# Nanobody variants against Paenibacillus thioredoxin

The target is thioredoxin from Paenibacillus: MPIVELTDATFEEHIRKHPIVLVEFWAPWCKPCTAMTPVMEQLAAEAGGRASIAACNADVNFVAAVRYQLQGIPSLMVFKEGREFARKVGTQPLSVLLGMIESAHEADF

The starting nanobody, numbered sequentially along its chain, is: QLQLVESGGGLVQAGGSMRLSCAASRNVDIAVAGWHRQAPGKQRELVAKIYGTLTGYADSVKGRFTISRDNTKNTVYLQMNSLKVEDTAVYYCAALVKDEYRWYWGQGTQVTVSS

This is the structural model for those sequences.
């Protein structure tokens, strides 16, 4: 499944529409974010049926950064039913991201 | 350790003006900066952002508020004109710093608009 690009205009509707969404917050000038590209592609391939995999450019989509009080980039956040479930700041290995998605699936509220 | 320090808040009568300042504690390369506010019982909302020379505003403040920056002073300003009681909130500045890959958030300054 392709990685969905989220903007200030589409972010909130997307996280409401999909039961589980994992979002990478990134910026084009962010060198550590480049290391996440292959990880995010593999995550979309392995988990695309179990979660929506998305990315949001944090330096131009400032509304999301304010709403969720981002601390750094890259940030990896999982939303469950429109609410933040978990976050990690900095680069993350695929196994951590898969684990975050599985934890969101297993949580019953 | 970078700090963002807001100043300029206080009490003002409706129709009045006020200028908020957000000073960085050292020289930094800011990708984007902005102001947001939170009124009691409400969610935090974006007020204004500045990215390079581009600016953006919430609809509720367009034409009344102006964001600007002075790179020589490492400071971002919010000029607030034609203030309304509904502008009463704690105002926070925020900045994304390029060379640290990090957001910094100010502690907030109270703006109270009385009728």
């Amino acid at each position: 499944m392709p990685i969905v690009e989220l903007t200030d205009a589409t972010f909130e509707e997307h996280i409401r529409k999909h039961p589980i969404v994992l979002v990478e917050f990134w910026a084009p000038w962010c060198k550590p974010c480049t290391a996440m590209t292959p990880v995010m592609e593999q995550l979309a391939a392995e988990a695309g049926g179990r979660a929506s995999i998305a990315a949001c450019n944090a330096d131009v989509n400032f509304v999301a950064a304010v709403r969720y009080q981002l601390q750094g980039i890259p940030s990896l956040m999982v939303f469950k039913e429109g609410r933040e479930f978990a976050r990690k700041v900095g680069t993350q290995p695929l196994s951590v991201l898969l684990g975050m998605i599985e934890s969101a699936h297993e949580a019953d509220f | 350790q970078l700090q963002l320090v807001e100043s300029g808040g206080g009490l003002v009568q409706a129709g009045g003006s006020m200028r908020l300042s957000c000073a960085a504690s050292r020289n930094v390369d800011i990708a984007v900066a902005g102001w947001h506010r939170q009124a009691p019982g409400k969610q935090r909302e974006l007020v204004a952002k500045i990215y390079g020379t581009l600016t953006g505003y919430a609809d509720s403040v367009k034409g009344r508020f102006t964001i600007s920056r002075d790179n020589t002073k490492n400071t971002v300003y919010l000029q607030m004109n034609s203030l309304k009681v509904e502008d009463t909130a704690v105002y926070y500045c925020a900045a994304l710093v390029k060379d640290e890959y990090r957001w910094y958030w100010g502690q907030g300054t109270q703006v109270t608009v009385s009728s």

All structures and binding effects described here are computed predictions, not measurements.

## CDR3 and the target surface around W29 and F62

The first variant combines L96R and W103Q in the nanobody's CDR3, and it is predicted to bind far more weakly than the start. In the starting design, L96 rests against target W29, while W103 lies against target F62, A65, L70 and Q71. The variant cannot be placed reliably on the target. Polar side chains probably suit these largely nonpolar surfaces poorly, though the two effects cannot be separated here.

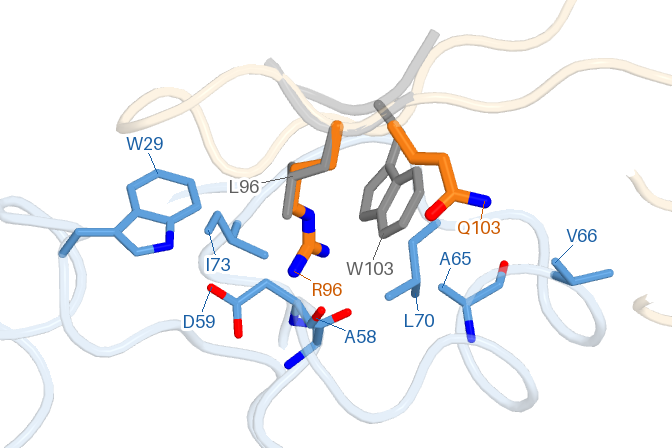
L96R and W103Q, laid onto the earlier design's pose near target W29, A65 and L70, with old side chains in gray, new ones in orange and target residues in blue. Each close-up shows one of several predicted models, with close polar atoms joined by dashes; the description keeps to bonds found in a majority of the models.

V97L, also made in the starting design, leaves predicted affinity about the same. Valine and leucine both only graze target W29, so the extra carbon seems to find little to do. The mutation is not kept.

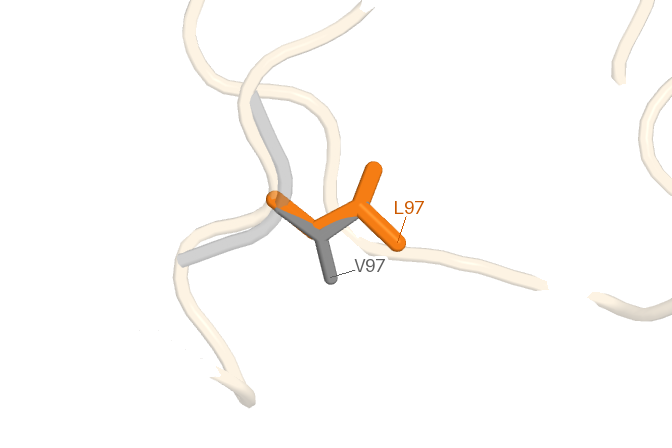
V97L, with no target residue close enough to be drawn.

With W103N alone, the nanobody is expected to be a much weaker binder. Besides its side-chain contacts, W103 forms a backbone-to-backbone hydrogen bond with target Q71. Asparagine could in principle keep that bond, yet no dependable binding arrangement emerges, which suggests that the large ring system helps hold this stretch of CDR3 in place.

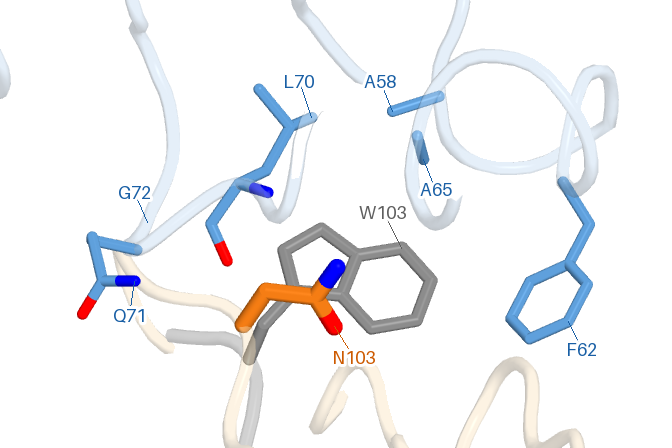
W103N among target F62, A65, L70 and Q71.

Pairing K98V with W103F gives a better predicted binder than the start, and this becomes the best design so far. V98 contacts target W29, as the lysine does. F103 keeps the tryptophan's contacts and backbone hydrogen bond and also reaches target G72 and I73, while nanobody A94 now meets target F62. The smaller ring may settle more snugly, but this variant alone cannot assign the credit.

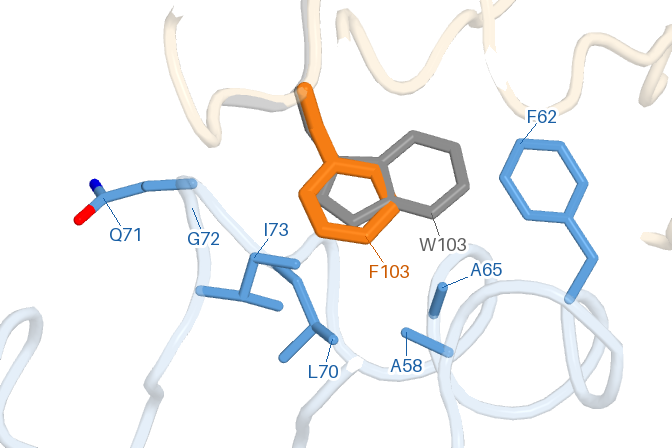
W103F with target F62, A65, L70, Q71, G72 and I73.

V98K restores the lysine and is expected to enhance affinity further, making this the best design so far. Both side chains lie against target W29, so the contacts do not explain the gain. Only W103F now separates the design from the start, so the phenylalanine accounts for the predicted improvement up to this point.

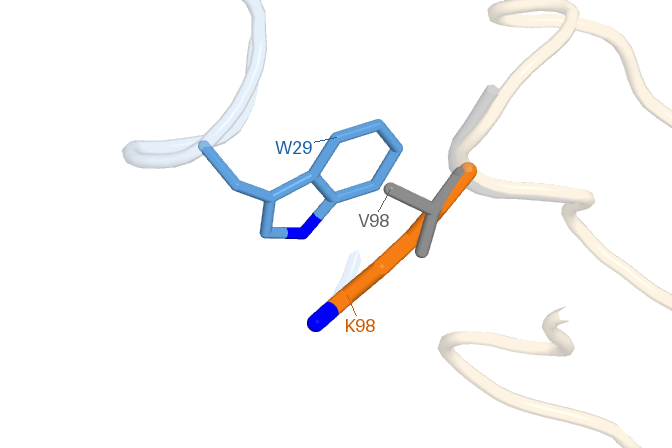
V98K beside target W29.

The next variant, F103L, is predicted to bind far more weakly than the best design so far. Leucine keeps target F62, L70 and the backbone bond to Q71, but its packing against A65, Q71 and G72 is gone. Among other shifts, nanobody L46 loses target F62 and nanobody W105 loses target Q69. Being hydrophobic is apparently not enough for a site that a broad, flat ring fills more fully.

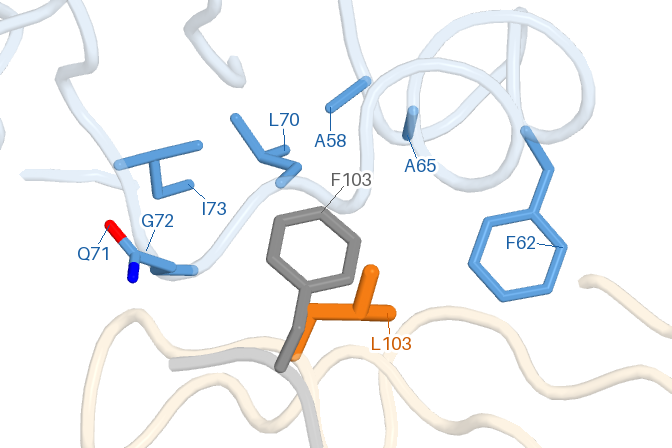
F103L among target F62, A65, L70, Q71 and G72.

R102N is expected to reduce affinity, so the arginine stays. Either residue only brushes target Q71 and G72, and the variant even adds a contact between nanobody R44 and target Q69. The contacts leave this loss unexplained, a reminder that a residue can matter while hardly touching the target.

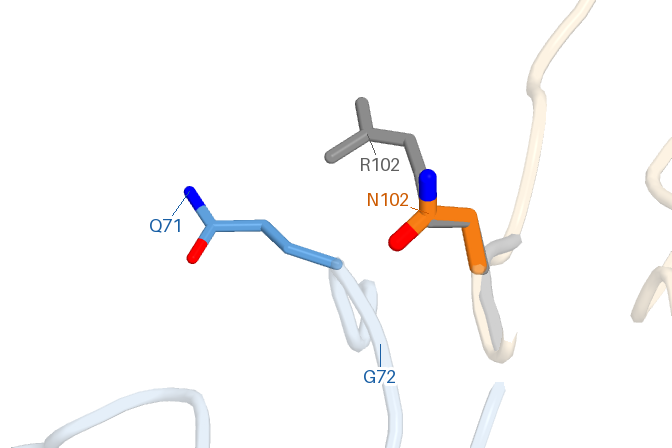
R102N near target Q71 and G72.

Together, A94M and F103T make a much poorer predicted binder. In the best design so far, A94 and F103 both touch target F62, whereas the variant has no trustworthy placement. Threonine is probably too small and polar to replace the ring, and methionine may crowd the site, but neither is tested alone.

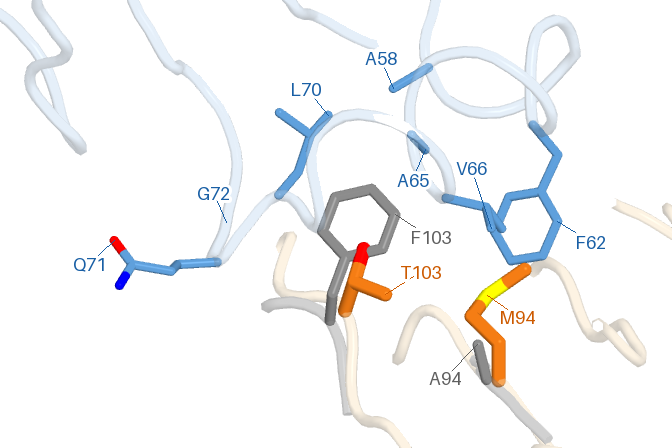
A94M and F103T, laid onto the earlier design's pose near target F62, A65, V66 and L70.

## The three CDRs around target W29, D59 and F62

A variant with A33I in CDR1 and V97L in CDR3 is predicted to bind more weakly. The two positions stay in only marginal contact with target F62 and W29, respectively. Elsewhere, despite some new contacts, nanobody A94 loses target F62, and nanobody Y51 loses the hydrogen bond it makes to target D59 in the best design so far. Since V97L is neutral in the starting design, the bulkier I33 is the likelier cause, perhaps by displacing its neighbours.

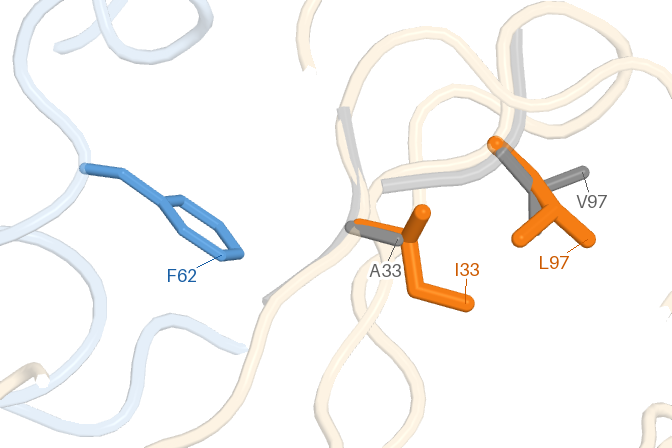
A33I and V97L with target F62.

Combining A31L with F103H is expected to reduce affinity sharply. The original A31 sits against target W29 and F103 covers the patch around target F62 and L70, but the modelled variant complex is too uncertain for its contacts to be read. Histidine offers a smaller, more polar ring, and leucine needs more room than alanine. Either mutation, or both, could be responsible.

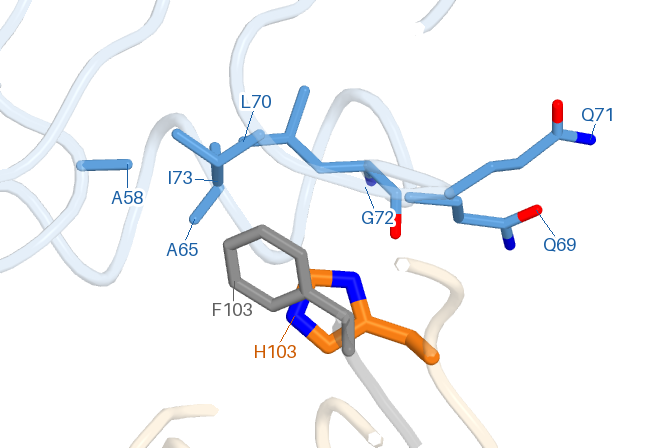
F103H near target A65, L70, Q71 and G72.

In CDR2, Y51F gives a predicted binder about as good as the best design so far, and it is not carried forward. Removing the hydroxyl removes the hydrogen bond to target D59, while the ring still lies against target D59 and V60. That bond seems to add little, as is common when water can serve as an alternative partner.

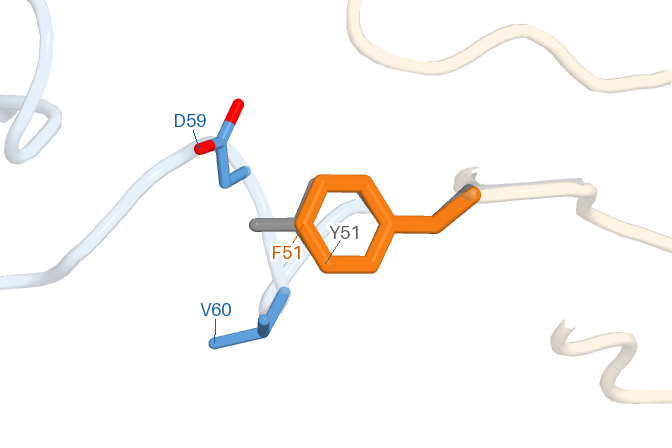
Y51F beside target D59 and V60.

The F103I variant is expected to be a far weaker binder. Like leucine, isoleucine retains target F62, L70 and the backbone bond to Q71 while giving up the ring's other contacts. Nanobody L46 and K49 also lose touch with target F62. The agreement between these two aliphatic residues strengthens the inference that the site needs the shape of an aromatic ring.

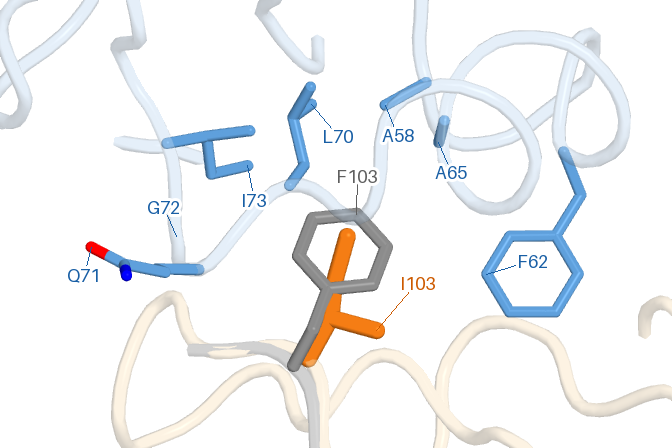
F103I among target F62, A65, L70, Q71 and G72.

K98F yields a much poorer predicted binder. Phenylalanine contacts target W29 just as lysine does, and nothing changes elsewhere, so the contacts offer no explanation. One possibility is that a flexible chain with a charged tip fits beside the tryptophan better than either a rigid ring or a short, branched valine.

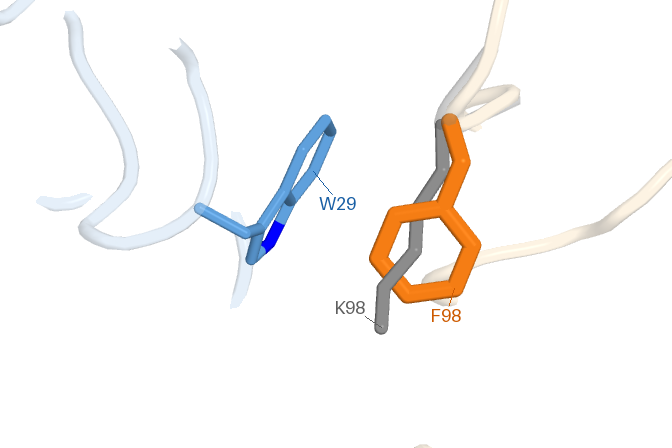
K98F beside target W29.

With L96T, the nanobody is predicted to bind far more weakly. L96 spans target W29 and I73 in the best design so far, and the threonine variant finds no convincing position on the target. A shorter, more polar side chain probably cannot bridge those nonpolar residues.

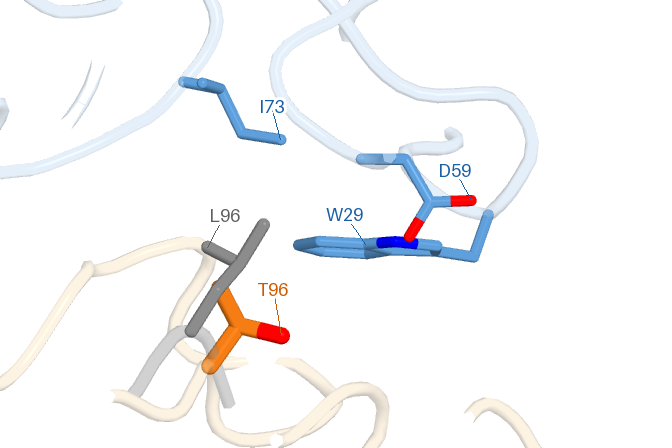
L96T with target W29, D59 and I73.

## CDR2 beside target D59 and V60

Y51K and K98L together leave expected affinity essentially unchanged, and neither is kept. K51 forms a salt bridge with target D59 in place of the tyrosine's hydrogen bond but loses target V60, while L98 maintains the contact with target W29. Both mutations may be neutral, or a gain from one may cancel a loss from the other.

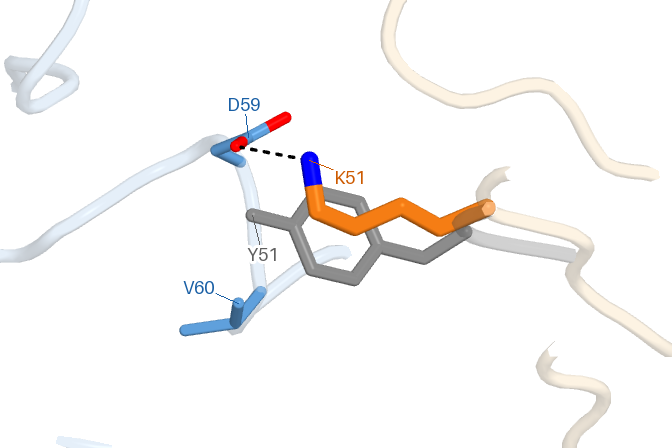
Y51K beside target D59 and V60.

The Y51R variant is predicted to bind more tightly and becomes the best design so far. Arginine lies along target D59 and V60 without the tyrosine's hydrogen bond, and nanobody R44 gains contact with target Q69. A positive charge near the acidic D59, on a side chain that still reaches V60, is a plausible advantage. No salt bridge appears in this model, however, so the explanation is tentative.

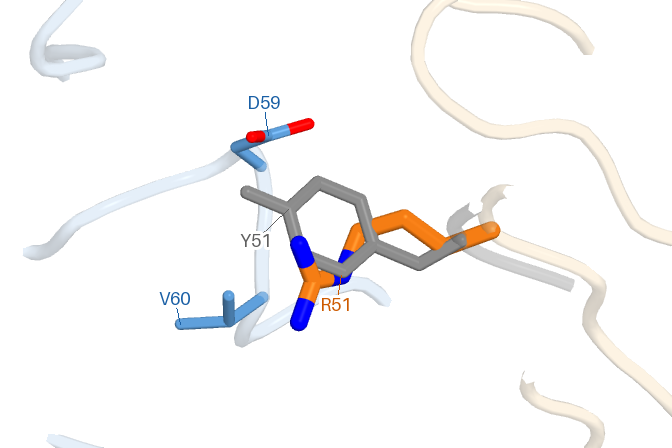
Y51R beside target D59 and V60.

## CDR3 and CDR1 at the target's W29 loop

Y101S, made in the design carrying F103 and R51, is expected to bind about equally well and is not adopted. The tyrosine touches target W29, C30, P32 and I73, whereas serine keeps only I73, including the backbone-to-backbone hydrogen bond. Nanobody R44 also loses a hydrogen bond to target Q69. The ring apparently contributes less than its broad contact suggests, and the backbone may be what matters here.

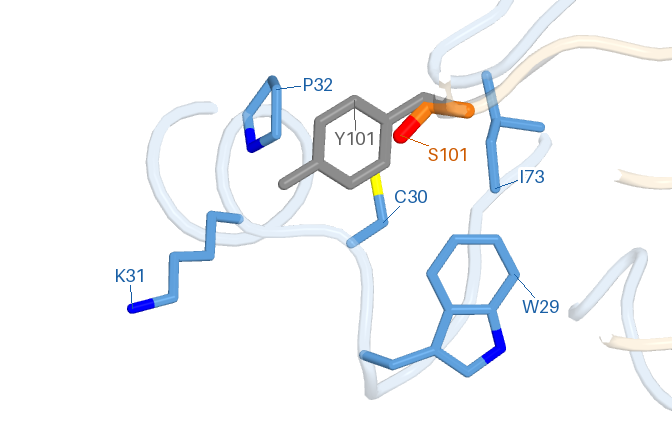
Y101S near target W29, C30, P32 and I73.

Making A31S and Y101S together also has little effect on predicted affinity, so the best design so far stands. S31 stays against target W29 and adds hydrogen bonds to target W29 and D59, while S101 behaves as it does alone. The new bonds may only repay the cost of taking a hydroxyl out of water.

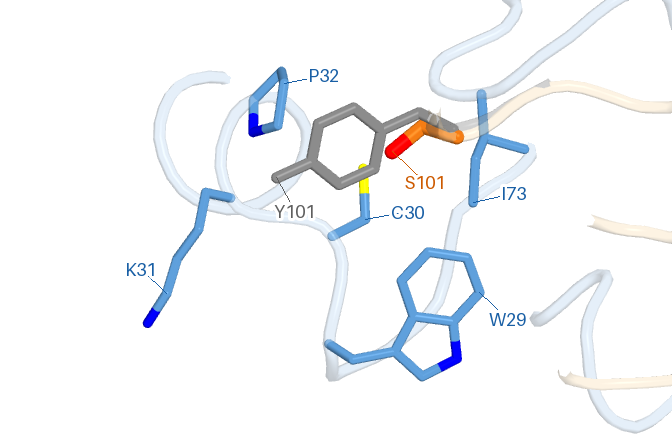
Y101S in the variant that also carries A31S, with target W29, C30, P32 and I73.

A31L on its own is expected to reduce affinity greatly. Leucine keeps target W29 and reaches target D59, and nanobody R51 gains a salt bridge to that aspartate. However, nanobody L96 loses target I73, and nanobody R44 loses its hydrogen bond to target Q69. Since alanine and serine are both tolerated, the larger side chain probably shifts the nanobody out of its preferred fit.

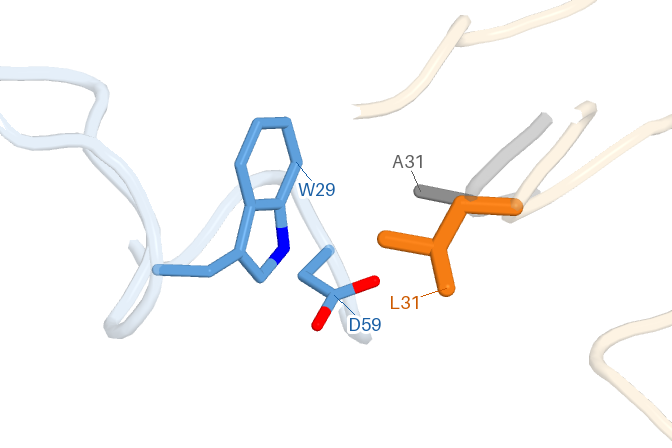
A31L beside target W29 and D59.

## The whole interface

The best design overall carries W103F and Y51R and is predicted to bind far more tightly than the start. Its sequence is: QLQLVESGGGLVQAGGSMRLSCAASRNVDIAVAGWHRQAPGKQRELVAKIRGTLTGYADSVKGRFTISRDNTKNTVYLQMNSLKVEDTAVYYCAALVKDEYRFYWGQGTQVTVSS

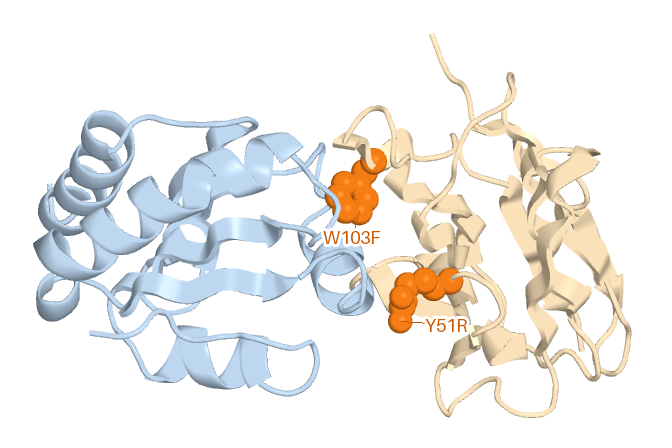
The whole final complex, with the target in pale blue, the nanobody in pale orange and the side chains changed by W103F and Y51R as orange spheres.

Above all, the predictions favor phenylalanine at nanobody position 103, covering target F62, A65, L70, Q71 and G72 while its backbone bonds to Q71. Tryptophan serves less well, and leucine, isoleucine and asparagine are far poorer. Nanobody framework residues H36, Q43, R44, L46 and W105 extend the modelled interface along the target from F62 to L70, though no variant tests them.

Around target W29, the predictions favor leucine at nanobody position 96, lysine over valine or phenylalanine at 98, and a small residue at 31. Beside target D59 and V60, they favor arginine at nanobody position 51. They also support keeping the nanobody's R102 and, less directly, A33, while tolerating leucine at 97 and serine at 101.

The changes to avoid are removing the ring at 103, putting a short polar residue at 96, and adding a bulky side chain at 31 or a phenyl ring at 98. An extra hydrogen bond or salt bridge does not by itself signal a better predicted binder against this target, where the fit of the nonpolar side chains appears to count for more.